Researcher: The target is a plasmid stabilization protein from the Parcubacteria group.

Target sequence: MQVVRHRRFVKQAKKLPIALRLKARERVELLMRDARHPLLNDHPLHSPYDGCRSINITGDYRVVYRKITPDIIELRAIGTHPELYGD

Starting nanobody, numbered sequentially along the chain: EVQLVESGGGLVQPGGSLTLSCAASGSIFIFDIMAWYRQAPGKKRELVAGIAIDGTTDYMDSVKGRFTISRDNAKNSVYLQMNSLRAEDTAVYYCAADLFVSPDVRGLERYWGQGTLVTVSS

Computed backbone of the complex, before any changes:
């Protein structure tokens, strides 16, 4: 399975503490191995993120991603729940 | 093929110092993050320190002020200066290199060294 990165995701991730970036990589790696893992809380999103999914990182941090093909995912955004969803 | 080789571990007295080195070979990439992890017997591997390509650093609380991470991008190497060592710092230390946020990579490449033992004992 391949991972591609949206420019927004890269920009957002580079602003995060290193420990959080490394935790996020672990959760994306887990997603590629076992999308049903309870820690991920992998679930579809709706407006304004139609066609995207969310996984949990730690605390209220999330990664927003999209399935391009069965073998390719695109990382679209990373941030806290309020930053991503406007809480 | 990418290989990470650690060196600089050994036996040291409490309050002493060591410098760990890690060189990456076989990579066509400059890594986004290089980091040091450690694992003591019976414990989980934990992040000790990380350094990003831009020089930004992060440290676990218990080593802050005692340990300094640095990198040399031209040599594809990372270093950990460990000062004021304590018995609790005894562990196998692993270097890691990560490409998680690299736009030029279509995978989640992360590489680990084989580890170098640091023993802090009288």

Modeller: The structures, and every verdict on whether a mutation strengthens, weakens or maintains binding, are computed rather than measured.

Researcher: What happens with arginine in place of the binder's Ile33 in CDR1 and lysine in place of Ser102 in CDR3?

Modeller: The candidate scores far below the starting design, which is kept. Ile33 lies against the target's Ile18, Arg21 and Leu22, and the Ser102 backbone hydrogen-bonds to target Arg5. The mutant cannot be placed reliably, so its contacts are unknown. Two added positive charges near target arginines may be the trouble.

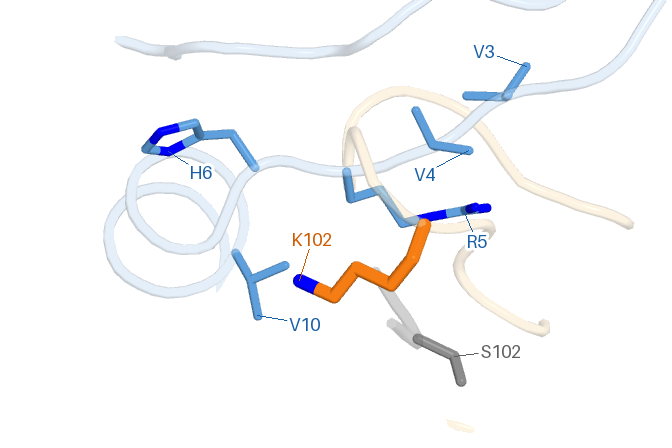
Lysine in place of Ser102, overlaid on the earlier pose near target Val4, Arg5 and Val10, with the old side chain gray, the new one orange and target residues blue. Dashes in these pictures mark polar contacts in a single prediction; a bond that most other predictions lack is treated as absent in the text.

Researcher: How about glutamate in place of Val101 and asparagine in place of Ser102, both in CDR3?

Modeller: The predicted effect is positive, making this the best design so far. Val101 touched the target's Ala13 and Lys14. Glu101 keeps the Ala13 contact and forms a salt bridge with target Arg21, which stops pairing with binder Asp32. Asn102 retains the backbone bond to target Arg5. The new charge pair plausibly helps, though the mutations cannot be credited separately.

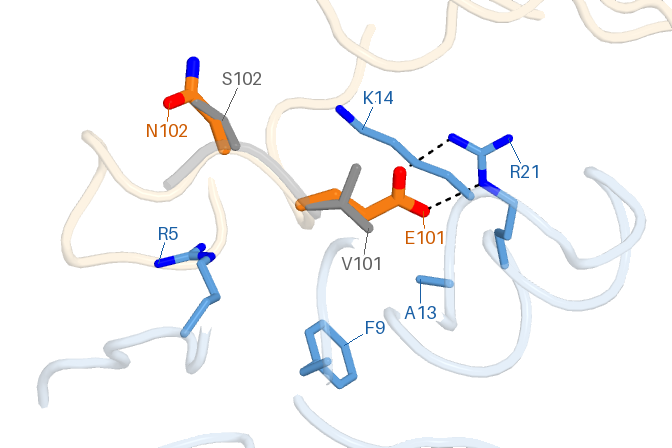
Glutamate in place of Val101 and asparagine in place of Ser102, with target Arg5, Ala13 and Arg21.

Researcher: And leucine in place of Pro103, next along the loop?

Modeller: It scores about level with the best design so far, so proline stays. Proline only grazes target Arg5, whereas leucine rests against the target's Arg5, Arg7 and Val10. The extra contact brings no evident benefit.

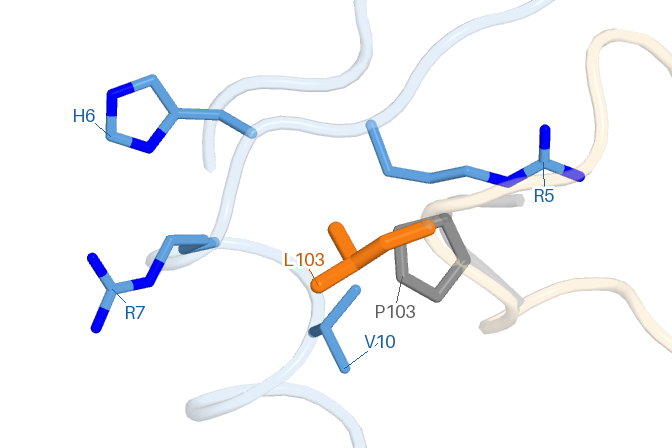
Leucine in place of Pro103, beside target Arg5, Arg7 and Val10.

Researcher: What about valine in place of Glu101, with methionine in place of Arg110 in CDR3?

Modeller: Predicted affinity is essentially unchanged, and neither is kept. Valine touches target Lys14 but gives up the bridge to Arg21. Methionine still lies against target Arg25 and removes a like-charge pairing, while binder Asp98 loses its bridge to that arginine. Losses and relief from repulsion may cancel.

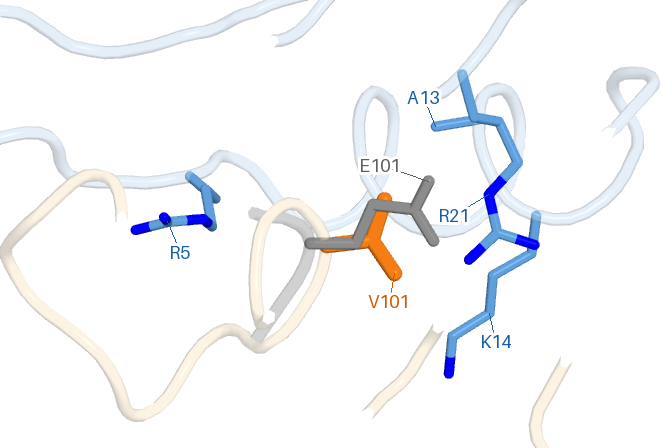
Valine in place of Glu101, with target Ala13, Lys14 and Arg21.

Researcher: What comes of glutamine in place of Gly50 in CDR2 and glutamate in place of Leu108 in CDR3?

Modeller: The predicted effect is strongly negative, and both are dropped. Gly50 skims target Ile18, and Leu108 nestles among the target's Val3, Val28, Glu29 and Met32. No trustworthy pose emerges for the mutant. Glutamine may need too much room, or glutamate may be unwelcome on a largely nonpolar patch beside another acid.

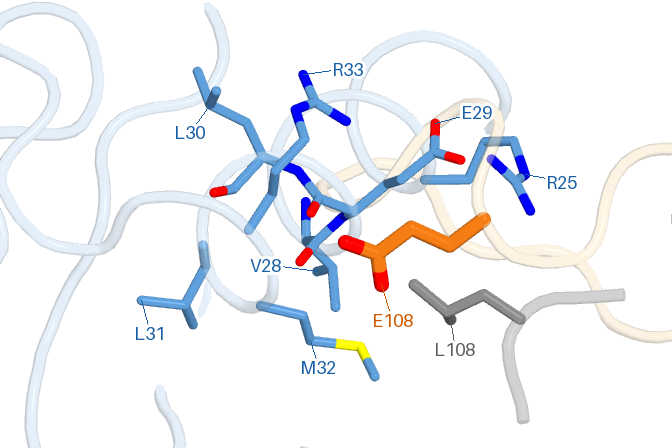
Glutamate in place of Leu108, overlaid on the earlier pose near target Val28, Glu29 and Met32.

Researcher: And proline in place of Ala52 in CDR2, with aspartate in place of Glu101?

Modeller: This pair scores below the best design so far and is set aside. Proline makes fuller contact with target Ile18 than alanine does. The shorter acid still touches target Ala13 and bridges to Arg21, so the contacts do not explain the decline.

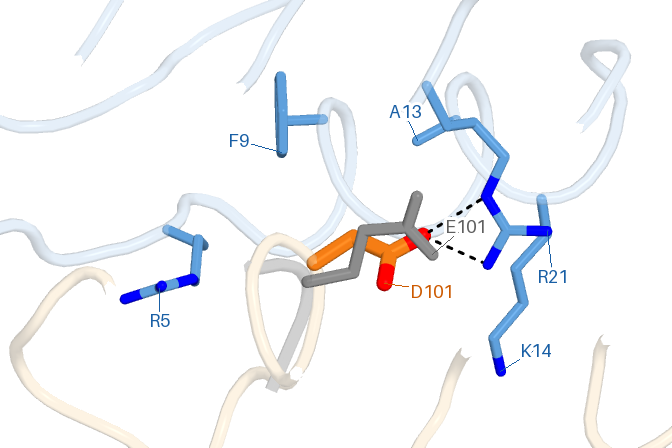
Aspartate in place of Glu101, near target Ala13 and Arg21.

Researcher: What if valine in place of Glu101 comes with proline in place of Arg106 in CDR3?

Modeller: That is expected to reduce affinity, so neither is adopted. The bridge to target Arg21 goes again. Arg106 touched target Gln2 and made a backbone-to-backbone hydrogen bond with Val3 on the same strand, whereas proline holds no lasting contact. Proline lacks an amide hydrogen and restricts the backbone, which may spoil that pairing.

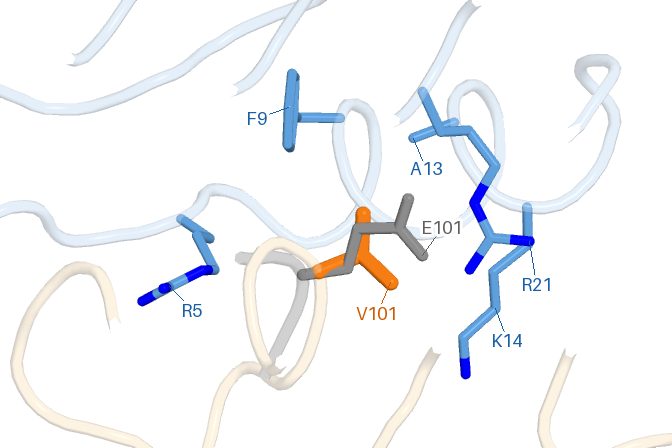
Valine in place of Glu101, alongside target Phe9, Lys14 and Arg21.

Researcher: How does serine in place of Ile53 in CDR2 fare, together with tyrosine in place of Asp98 in CDR3?

Modeller: The candidate scores above the best design so far and replaces it. Neither residue at 53 holds on to the target. Tyr98 lies against target Leu22 and Arg25 as aspartate did, without the salt bridge. Nearby, binder Phe100 gains contact with target Arg21, and Glu101 with target Phe9 and Val10, while some contacts with target Ala19 and Val28 disappear. A ring may suit the leucine and the arginine's hydrocarbon stem better than an acid does, though serine could also contribute.

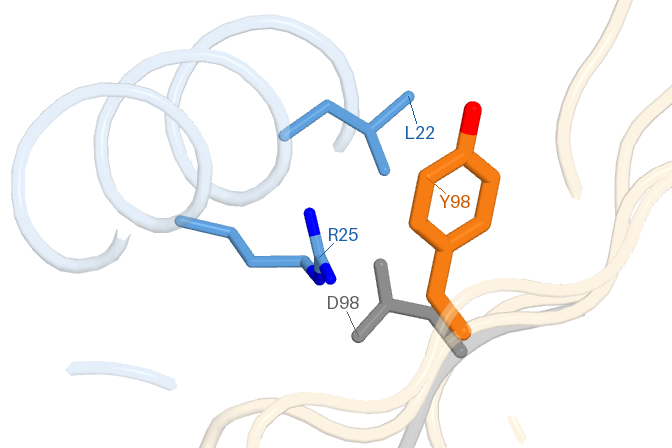
Tyrosine in place of Asp98, with target Leu22 and Arg25.

Researcher: What about glutamate in place of Asn102 and tyrosine in place of Arg106?

Modeller: They are expected to reduce affinity sharply and are discarded. Position 102 loses its backbone bond to target Arg5, as does binder Phe100. Tyr106 still touches target Val4 but lacks the arginine's hydrogen bonds to target Gln2 and Val3. The loop seems to lose its hold on the strand, and the new acid forms no salt bridge despite an arginine nearby.

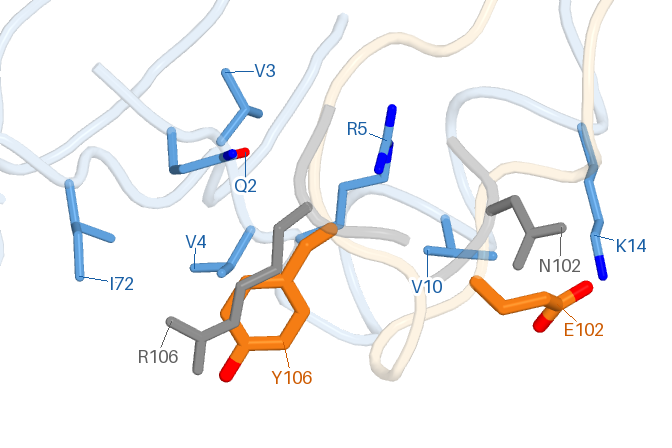
Glutamate in place of Asn102 and tyrosine in place of Arg106, with target Gln2, Val3, Val4 and Arg5.

Researcher: And aspartate in place of both Tyr98 and Glu101?

Modeller: The predicted effect is negative, so tyrosine and glutamate stay. Asp98 regains its bridge to target Arg25. Asp101 bridges to target Arg21 but loses glutamate's contacts with the target's Phe9, Val10, Ala13 and Lys14. This suggests that salt bridges cannot stand in for a close fit here.

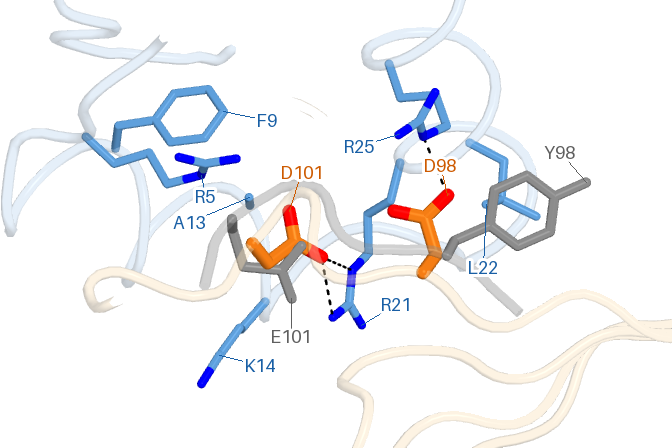
Aspartate in place of Tyr98 and Glu101, near target Ala13, Arg21, Leu22 and Arg25.

Researcher: What follows from lysine in place of Asp32 in CDR1 and aspartate in place of Glu109 in CDR3?

Modeller: This candidate scores below the best design so far and is not kept. Asp32 brushed target Arg21, while lysine has no stable contact. Either acid at 109 only skims target Arg25. Binder Phe100 loses touch with target Arg21, and Glu101 with target Phe9 and Val10, so the cost may be indirect, perhaps from reversing a charge near a basic surface.

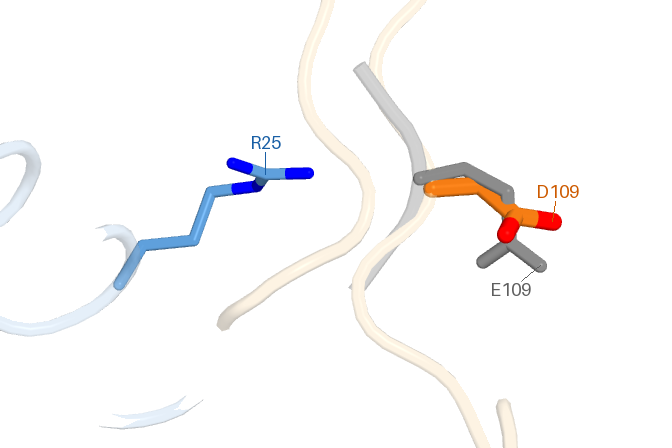
Aspartate in place of Glu109, with target Arg25.

Researcher: What does tyrosine in place of Leu99 in CDR3 do?

Modeller: It is expected to enhance affinity and joins the best design so far. Both side chains scarcely reach target Arg25. Elsewhere, binder Glu101 loses contact with target Phe9, and Leu108 with target Met32. The gain belongs to this single mutation, but the contacts do not account for it.

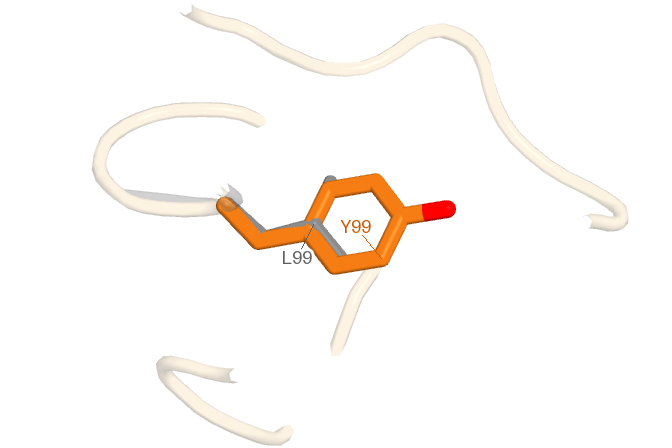
Tyrosine in place of Leu99, with no target residue close enough to draw.

Researcher: How about valine in place of Asn102 and alanine in place of Val105, both in CDR3?

Modeller: The pair scores far below the best design so far, which stands. Both original residues hydrogen-bond to target Arg5 through their backbones, and neither replacement keeps a steady contact. Binder Glu101 and Pro103 also part from target Lys14 and Val10, respectively. Side chains can influence backbone bonds through loop shape, which may be happening here.

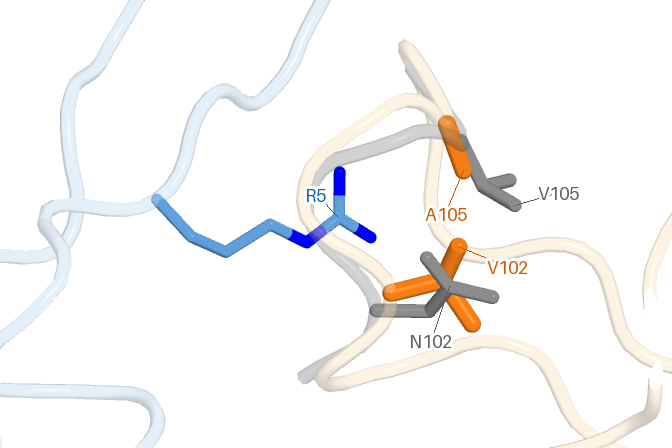
Valine in place of Asn102 and alanine in place of Val105, with target Arg5.

Researcher: And isoleucine in place of Tyr98?

Modeller: The predicted effect is roughly neutral, and tyrosine remains. Isoleucine keeps the contact with target Leu22 and gives up the one with Arg25. Nonpolar contact with that leucine may therefore be what counts, with no need for a ring.

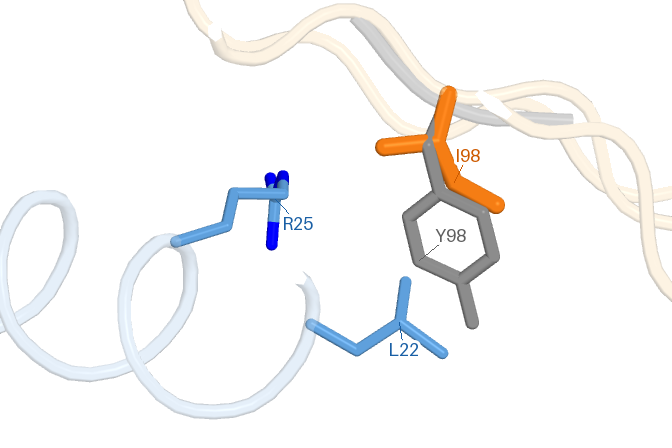
Isoleucine in place of Tyr98, beside target Leu22 and Arg25.

Researcher: What about valine in place of Glu101 combined with alanine in place of Val105?

Modeller: A large loss of affinity is expected, and both are left behind. Val101 touches target Lys14 but loses Val10, Ala13 and the Arg21 bridge. Ala105 keeps its backbone bond to target Arg5 this time, although binder Pro103 and Arg106 lose contact with target Val10 and Val4, respectively. Both candidates with Ala105 fare very poorly, but neither isolates it.

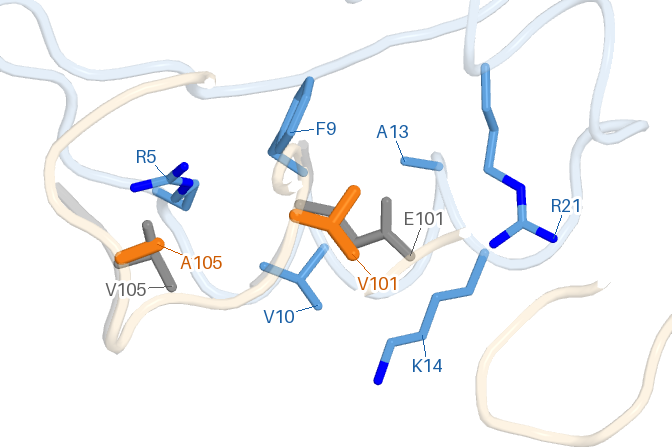
Valine in place of Glu101 and alanine in place of Val105, with target Arg5, Val10, Lys14 and Arg21.

Researcher: What happens with aspartate in place of Leu108?

Modeller: It scores far below the best design so far, so leucine stays. Leucine contacts the target's Val3, Arg25 and Val28. Aspartate gains a salt bridge with Arg25 but abandons both valines and sits near the like charge of target Glu29. Binder Arg106 also loses its backbone bond to target Val3. Lost nonpolar contact and repulsion probably outweigh the bridge.

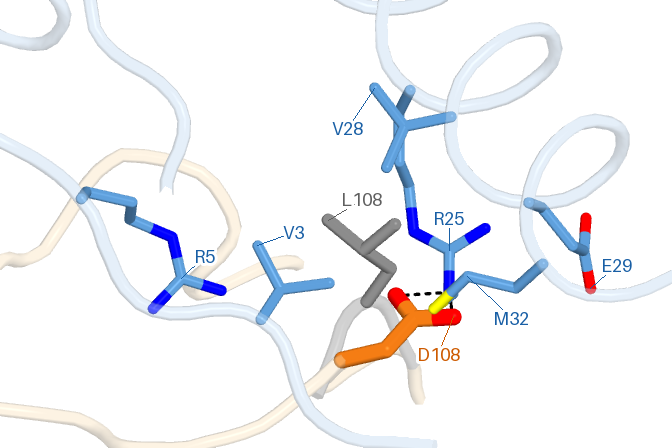
Aspartate in place of Leu108, among target Val3, Arg25, Val28 and Glu29.

Researcher: And isoleucine in place of Phe100 with threonine in place of Arg110, both in CDR3?

Modeller: Their predicted effect is negative, and neither is carried forward. Isoleucine preserves the backbone bond to target Arg5 and contact with Arg21 and Arg25, but trades the target's Phe9 and Ala24 for Leu22. Threonine replaces a like-charge pairing with a hydrogen bond to target Arg25. That looks favorable, so losing the ring is the likelier cause, though it is not isolated.

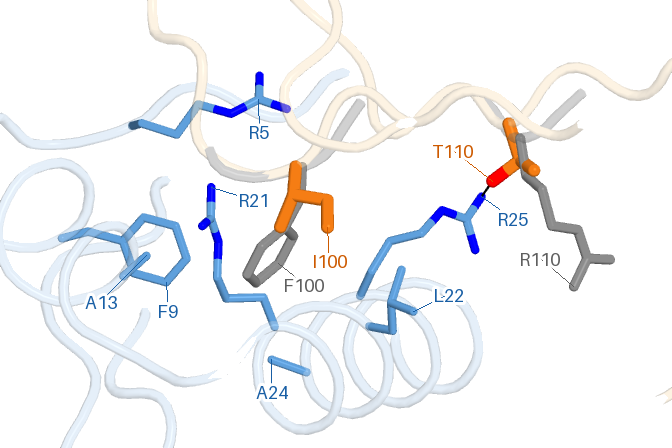
Isoleucine in place of Phe100 and threonine in place of Arg110, with target Phe9, Leu22, Ala24 and Arg25.

Researcher: Which design is best overall?

Modeller: The one with serine in place of Ile53, tyrosine in place of both Asp98 and Leu99, glutamate in place of Val101 and asparagine in place of Ser102. It scores far above the start, and its interface is predicted with confidence.

Final sequence: EVQLVESGGGLVQPGGSLTLSCAASGSIFIFDIMAWYRQAPGKKRELVAGIASDGTTDYMDSVKGRFTISRDNAKNSVYLQMNSLRAEDTAVYYCAAYYFENPDVRGLERYWGQGTLVTVSS

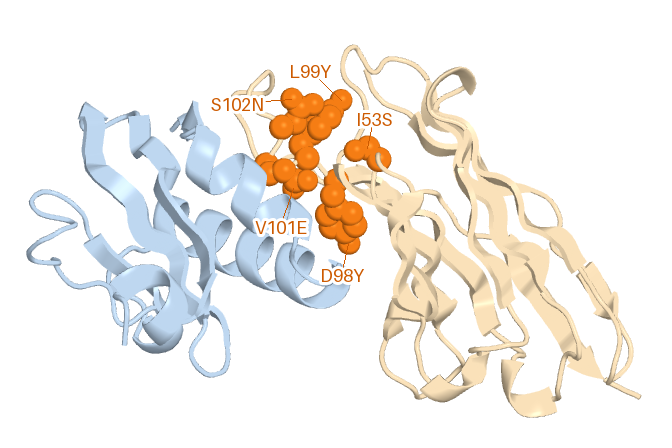
The whole final complex, with the target pale blue, the binder pale orange and side chains that differ from the start as orange spheres.

Researcher: What does this target want from a binder?

Modeller: The predictions favor an interface carried by CDR3, which spans the target's helices and its first strand. On the helices, they favor tyrosine or isoleucine at binder position 98 against target Leu22, phenylalanine at 100 reaching target Phe9 and Ala24, and glutamate at 101 pairing with target Arg21, although one candidate does about as well without that bridge. Binder Leu108 supplies nonpolar contact with target Val3 and Val28, and tyrosine is preferred at 99 for unclear reasons. Outside CDR3, binder Ile33, Leu47 and Asp58 cover target Ile18 and Leu22.

Along the strand, the favored designs keep backbone hydrogen bonds from binder Phe100, Asn102, Val105 and Gly107 to target Arg5, and from Arg106 to target Val3, so these positions appear to need residues that preserve the loop's shape.

The clearest thing to avoid is an acid at 108. Paired mutations also argue against adding positive charge near the target's arginines, shortening the acid at 101, and putting alanine at 105 or proline or tyrosine at 106. An extra contact or salt bridge does not by itself promise higher predicted affinity.